# Side-chain substitutions in a minibinder against glutathione peroxidase

The surface that the binder covers on this Halomonadaceae glutathione peroxidase consists largely of loops, where aromatic side chains lie among glycines and charged residues. The binder, 64 residues long, lays two helices and part of their connecting loop across it.

Target sequence: MKKIVATILVLAANSAWACPGYLDQTYRQLHSRDSINLCEAYEGQPMLVVNTASQCGFRGQFGELEELYQTYQDRGLAVVGFASDDFNQEADTEKEAADVCRVNYGVSFTMIAPTPVTGDNANPLFSMIRSQGEGPEWNFYKYVLNPEGALTASFPSRVAPSDEELVDAVESVLKQ

Starting binder sequence: RRRRSRRLLRALEFLEDMEEYFNEVLRNGDSDDSEGFSVEDLEYDLEQYRKYLQRIEEEDRRRR

A model of the two together, with the target as the first chain:
Amino acid sequence: MKKIVATILVLAANSAWACPGYLDQTYRQLHSRDSINLCEAYEGQPMLVVNTASQCGFRGQFGELEELYQTYQDRGLAVVGFASDDFNQEADTEKEAADVCRVNYGVSFTMIAPTPVTGDNANPLFSMIRSQGEGPEWNFYKYVLNPEGALTASFPSRVAPSDEELVDAVESVLKQ
Amino acid sequence: RRRRSRRLLRALEFLEDMEEYFNEVLRNGDSDDSEGFSVEDLEYDLEQYRKYLQRIEEEDRRRR
Repeated sequence: MKKIVATILVLAANSAWACPGYLDQTYRQLHSRDSINLCEAYEGQPMLVVNTASQCGFRGQFGELEELYQTYQDRGLAVVGFASDDFNQEADTEKEAADVCRVNYGVSFTMIAPTPVTGDNANPLFSMIRSQGEGPEWNFYKYVLNPEGALTASFPSRVAPSDEELVDAVESVLKQ
Repeated sequence: RRRRSRRLLRALEFLEDMEEYFNEVLRNGDSDDSEGFSVEDLEYDLEQYRKYLQRIEEEDRRRR
């Protein structure tokens, strides 16, 4: 009796929950040669994303963003600032920009080197935000992403990081 | 004869929101908003935004 040899095709299931393509992007860090991929760093974490400029009148919000980060980092909140000169309010050098946020305001959360956040050339994350009609109209717009990377809330510049509506949106995505 | 762009309409809405917020800050005088920024900083940003908006309006007009 001939034995029947069954070939079992084992498909390597990609067990990774695919991070959205707009988060699977590598960005250079502000005033650094180091880069970060947001998917590799923050997959499965809720995220607060902010477009920034060091010479903006709202620059005091750097301090409030740091306070919010310190409050929620142990509950898994990532905070990522995207420096940009799209509104003509960023410092002339990255060193100056880093001095403002890190030295003057004590920022310890991730800051990305200047990148487009508006228009057809927006970086992939802000291109996604723009495609949903939520693109920033000025500096210090704030965007809440859930653990799956979906945009759940957006806030204009005048809504401070300490504002109850923003804090509630952050609370709504923690440990979901 | 194109309609105003979506970008221009959103920028006009934002200007209106900023002006309303600035007036609220002026009315409240003793607000703790100074911890995040000063009245001078808000006034400066509002002025800079009006200049930015003028550029958007000019670009939109040339497209129409």

In the starting design, the binder's first helix presents Arg10, Phe14 and Tyr21 to the target's Glu137, Trp138, Tyr141 and Arg158. Its second helix runs past the target's Gly57, Arg59, Gln89 and Phe87 and also meets Trp138.

All structures and binding outcomes here are computed by a model, and none is measured. Each candidate makes one substitution in the best design so far and is compared with it.

## Gln48→Asn

Gln48→Asn leaves predicted affinity essentially unchanged and is not kept. The glutamine on the binder's second helix rests against the target's Trp138, whereas the shorter asparagine only grazes Trp138 and Gln89. Binder Arg55 gains a hydrogen bond to the backbone of target Asp86, which may offset the looser packing.

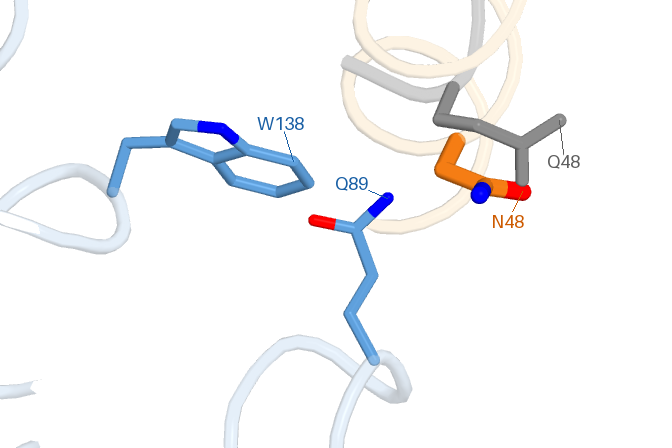
Gln48→Asn beside target Gln89 and Trp138, with the old side chain gray, the new one orange and target residues blue. In every panel, a dashed line is a polar contact in that particular model; the text follows the consensus of the predictions, so the two can differ.

## Asp41→Ser

Asp41→Ser, on the same helix, is level by the score and is set aside. Serine preserves the aspartate's contact with target Gly57 but loses its salt bridge to Arg59, suggesting that this charge pair contributes little.

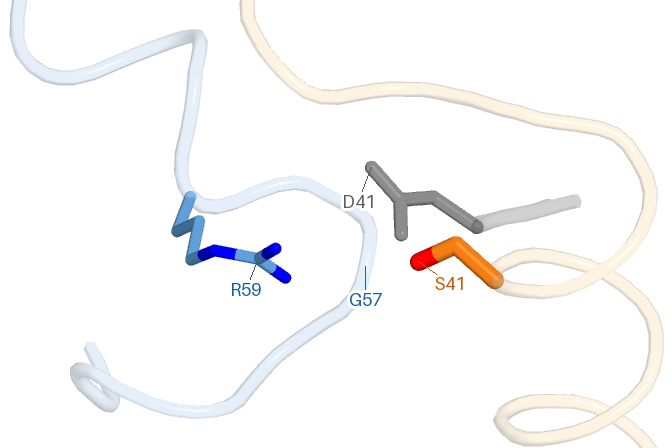
Asp41→Ser with target Gly57 and Arg59.

## Asp17→Lys

Asp17→Lys is predicted to weaken binding and is dropped. The aspartate, on the first helix, lies just within reach of target Arg158. The lysine variant cannot be placed reliably, but repulsion between neighboring positive charges is a plausible cause.

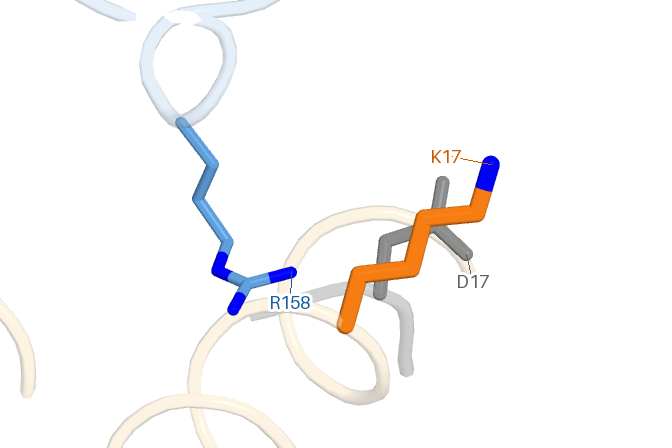
Asp17→Lys with target Arg158.

## Phe14→Leu

With Phe14→Leu, predicted affinity decreases, so phenylalanine stays. Its ring extends from the first helix to the target's Glu137, Trp138 and Tyr141. The leucine variant's position on the target is uncertain; a smaller, branched side chain probably cannot replace the ring's broad, flat face.

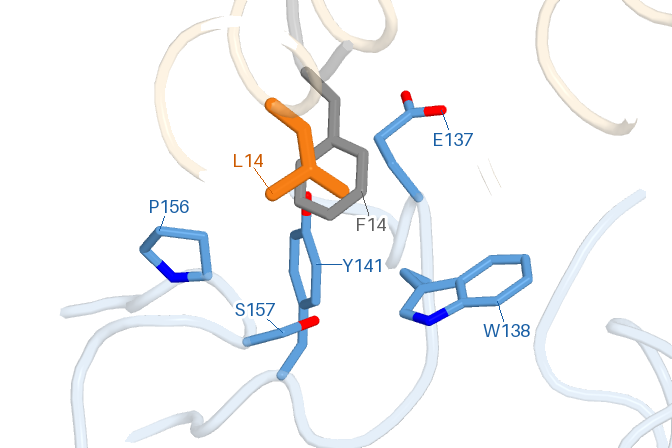
Phe14→Leu among target Glu137, Trp138, Tyr141, Pro156 and Ser157.

## Asp41→Asn

Asp41→Asn makes no appreciable difference to predicted binding and is not adopted. The neutral amide cannot form the aspartate's salt bridge with target Arg59. Its actual contacts are unresolved, but the outcome agrees with the serine candidate in suggesting that the charge is dispensable.

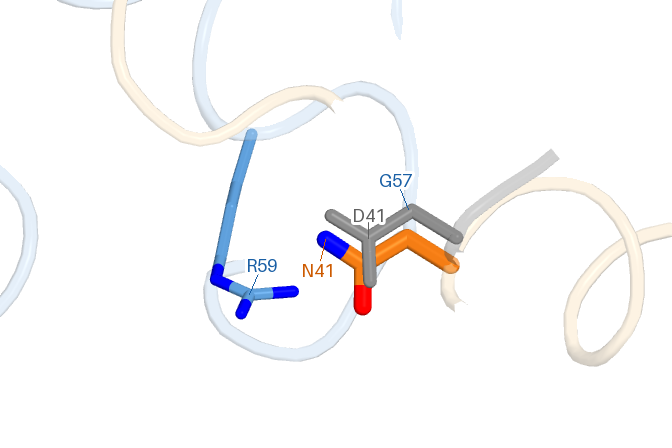
Asp41→Asn with target Gly57 and Arg59.

## Phe14→Tyr

Predicted affinity holds steady with Phe14→Tyr, and the starting design remains in place. Tyrosine retains the ring contacts with target Glu137, Trp138 and Tyr141 and adds a hydrogen bond to Ser157, while binder Arg10 loses its packing against Glu137. Taken with the leucine result, this points to the aromatic ring as the useful feature.

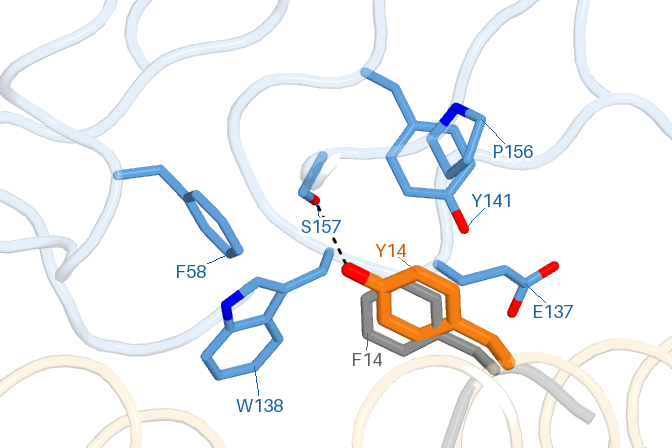
Phe14→Tyr among target Phe58, Glu137, Trp138, Tyr141 and Ser157.

## Asp45→Trp

Asp45→Trp is inferior by the score and is discarded. From the second helix, the aspartate fits against target Cys56 and Gly57 and hydrogen-bonds to the Gly57 backbone, Gln89 and Trp138. The model finds no dependable arrangement for the variant. A bulky indole would probably crowd this polar site and disrupt those bonds.

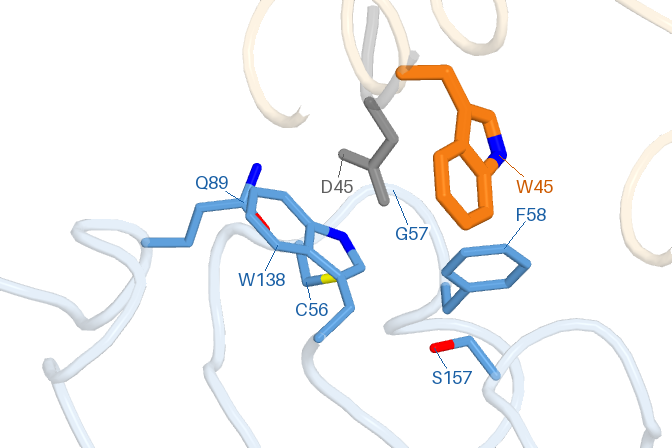
Asp45→Trp laid onto the earlier design's pose, near target Cys56, Gly57, Gln89 and Trp138.

## Tyr52→Arg

With Tyr52→Arg, predicted affinity increases, and this candidate becomes the best design so far. The tyrosine, further along the second helix, lies against target Phe87 and Trp138. Arginine keeps the Phe87 contact, gives up Trp138 and hydrogen-bonds to the backbone of Asp86, while binder Tyr49 gains a hydrogen bond to target Glu137. A long side chain that combines packing with hydrogen-bond donation appears to suit this site.

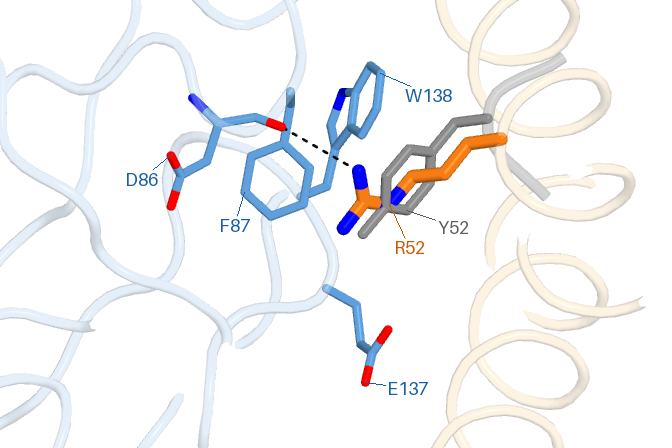
Tyr52→Arg with target Asp86, Phe87, Glu137 and Trp138.

## Arg10→Phe

Arg10→Phe is predicted to weaken binding sharply and is rejected. The arginine on the first helix hydrogen-bonds to the backbone of target Gly133 and Gly135, and both lies against Glu137 and forms a salt bridge with it. The variant's binding mode is uncertain, but a phenyl ring can supply neither the charge nor the hydrogen bonds.

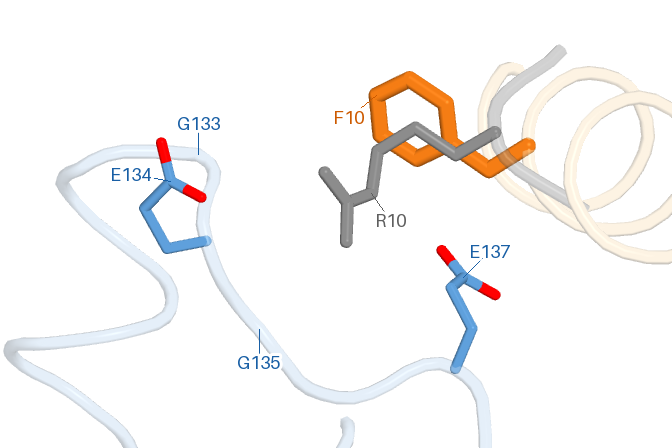
Arg10→Phe beside target Gly133, Glu134, Gly135 and Glu137.

## Arg10→Leu

Arg10→Leu is far inferior by the score, so arginine is retained. This variant also lacks a trustworthy placement. Since aliphatic and aromatic replacements both fare badly, the target's acidic, glycine-rich loop probably calls for a positively charged hydrogen-bond donor.

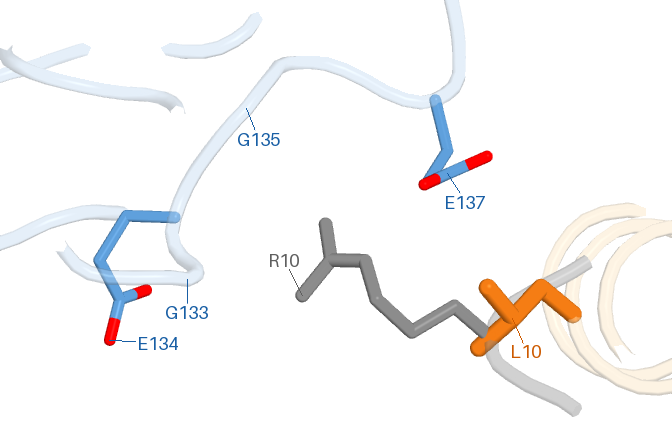
Arg10→Leu beside target Gly133, Glu134, Gly135 and Glu137.

## Tyr49→Met

Tyr49→Met is predicted to strengthen binding greatly and is carried forward alongside Arg52. Methionine, on the second helix, keeps the tyrosine's contact with target Trp138 but loses its hydrogen bond to Glu137. Binder Arg52 now forms a salt bridge with Glu137 and rests against Trp138, although binder Asp41 and Asp45 lose packing against Gly57 and Trp138, respectively. The slimmer, flexible methionine may give the arginine room to reach its new partners.

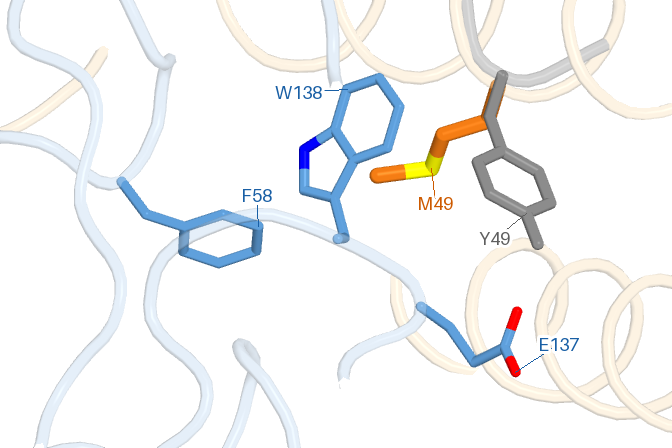
Tyr49→Met with target Phe58, Glu137 and Trp138.

## Ala11→Arg

Predicted affinity decreases steeply with Ala11→Arg, which is not kept. The alanine on the first helix only brushes target Glu137, and the arginine variant has no well-defined placement. Although the charges are complementary, there may be too little room, or binder Arg10 and Arg52 may already satisfy the glutamate.

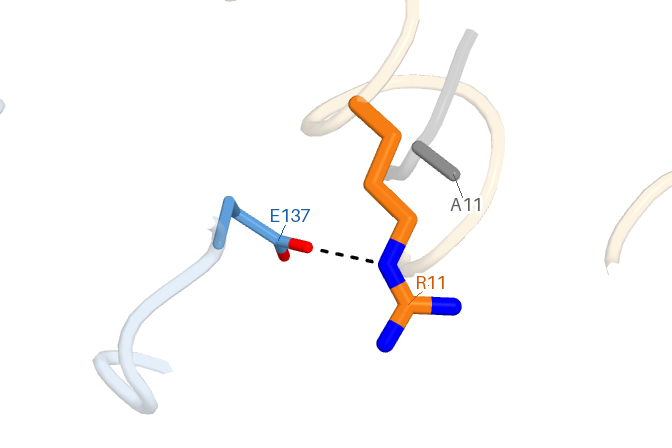
Ala11→Arg with target Glu137.

## Asp17→Glu

Asp17→Glu is predicted to weaken binding despite conserving the charge, and aspartate stays. In the best design so far, Asp17 sits against target Arg158 in a salt bridge; the longer glutamate makes only glancing contact. Binder Arg10 also loses its hydrogen bonds to the Gly133 and Gly135 backbone, while binder Asp45 regains packing and a hydrogen bond with Trp138. Together with the lysine result, this suggests that both length and charge matter.

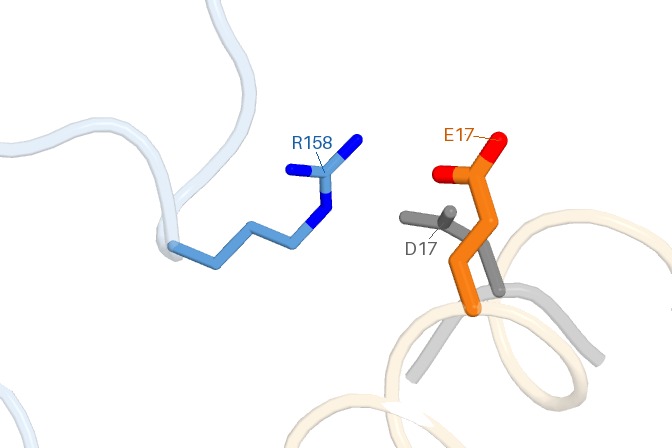
Asp17→Glu with target Arg158.

## Tyr44→Trp

Tyr44→Trp is neutral by the score and is left out. Either ring, projecting from the second helix, merely skims target Gln89, so the extra bulk finds little to engage. Binder Asp45 recovers its packing and hydrogen bond with target Trp138, without a net predicted benefit.

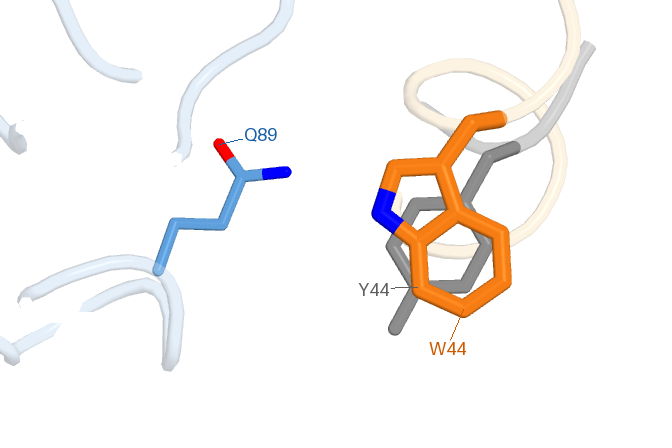
Tyr44→Trp with target Gln89.

## Phe37→Val

Phe37→Val is superior by the score and joins Met49 and Arg52 in the best design so far. At this stage the phenylalanine, in the binder's connecting loop, contacts target Gly57; valine lies against Phe58 instead. Binder Asp41 regains contact with Gly57, and Asp45 again packs against and hydrogen-bonds to Trp138. The smaller side chain may let the second helix settle more closely, though the Asp45 contacts also return in candidates that do not improve.

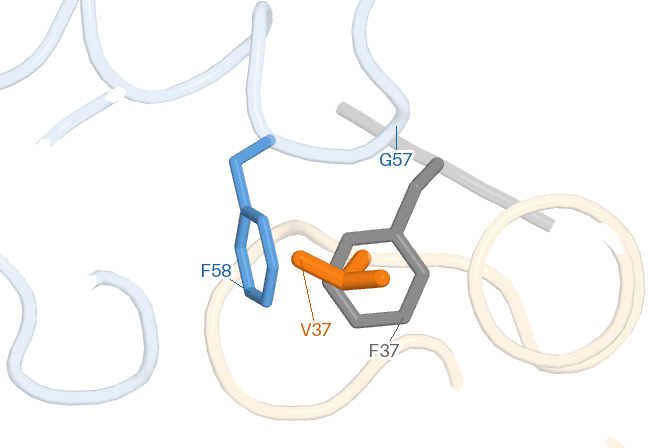
Phe37→Val with target Gly57 and Phe58.

## Val39→Leu

Val39→Leu has no clear effect on predicted affinity and is not retained. Neither side chain, near the start of the second helix, makes lasting contact with the target. Binder Asp45 loses its hydrogen bond to target Trp138, apparently at little cost.

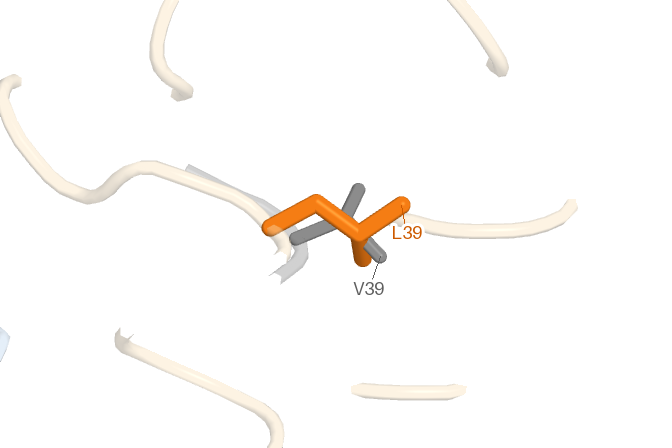
Val39→Leu, with no target residue close enough to be drawn.

## Met18→Asp

With Met18→Asp, predicted affinity decreases markedly, and methionine is kept. It reaches from the first helix to the ring of target Phe58. The variant's geometry is unresolved, but aspartate would probably remove this hydrophobic contact and put a charge in nonpolar surroundings.

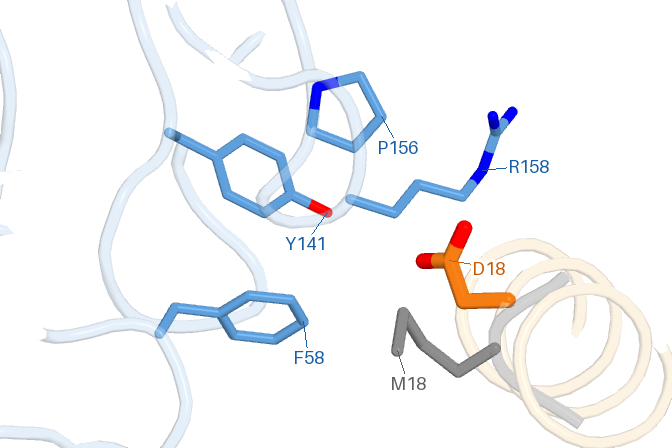
Met18→Asp laid onto the earlier design's pose, near target Phe58, Tyr141, Pro156 and Arg158.

## The resulting design and the target's preferences

The best design overall combines Phe37→Val, Tyr49→Met and Tyr52→Arg. It is predicted to bind much more strongly than the starting design, and its interface is modelled with confidence.

Final binder sequence: RRRRSRRLLRALEFLEDMEEYFNEVLRNGDSDDSEGVSVEDLEYDLEQMRKRLQRIEEEDRRRR

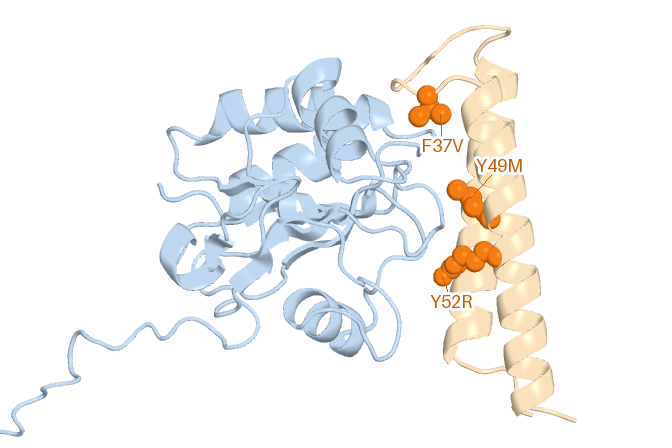
The final complex, with the target pale blue, the binder pale orange and the side chains that differ from the start as orange spheres.

The predictions favor a binder that surrounds the target's Trp138 and Phe58 with well-fitted side chains. Near Trp138, they favor an aromatic ring at binder position 14, methionine at 49 and a small polar residue such as aspartate at 45, which also bonds to Gly57 and Gln89. Against Phe58, they favor methionine at 18 and a compact valine at 37.

Charge is favored at specific sites: binder Arg52 pairs with target Glu137, and binder Asp17 with target Arg158. Arginine is also strongly preferred at position 10, although its only steady contact in the final model is packing against Glu137. Positions 39, 41, 44 and 48 tolerate the substitutions tried.

The predictions argue against hydrophobic replacements at position 10, arginine at 11, leucine at 14, a longer or oppositely charged side chain at 17, an acid at 18 and a bulky ring at 45.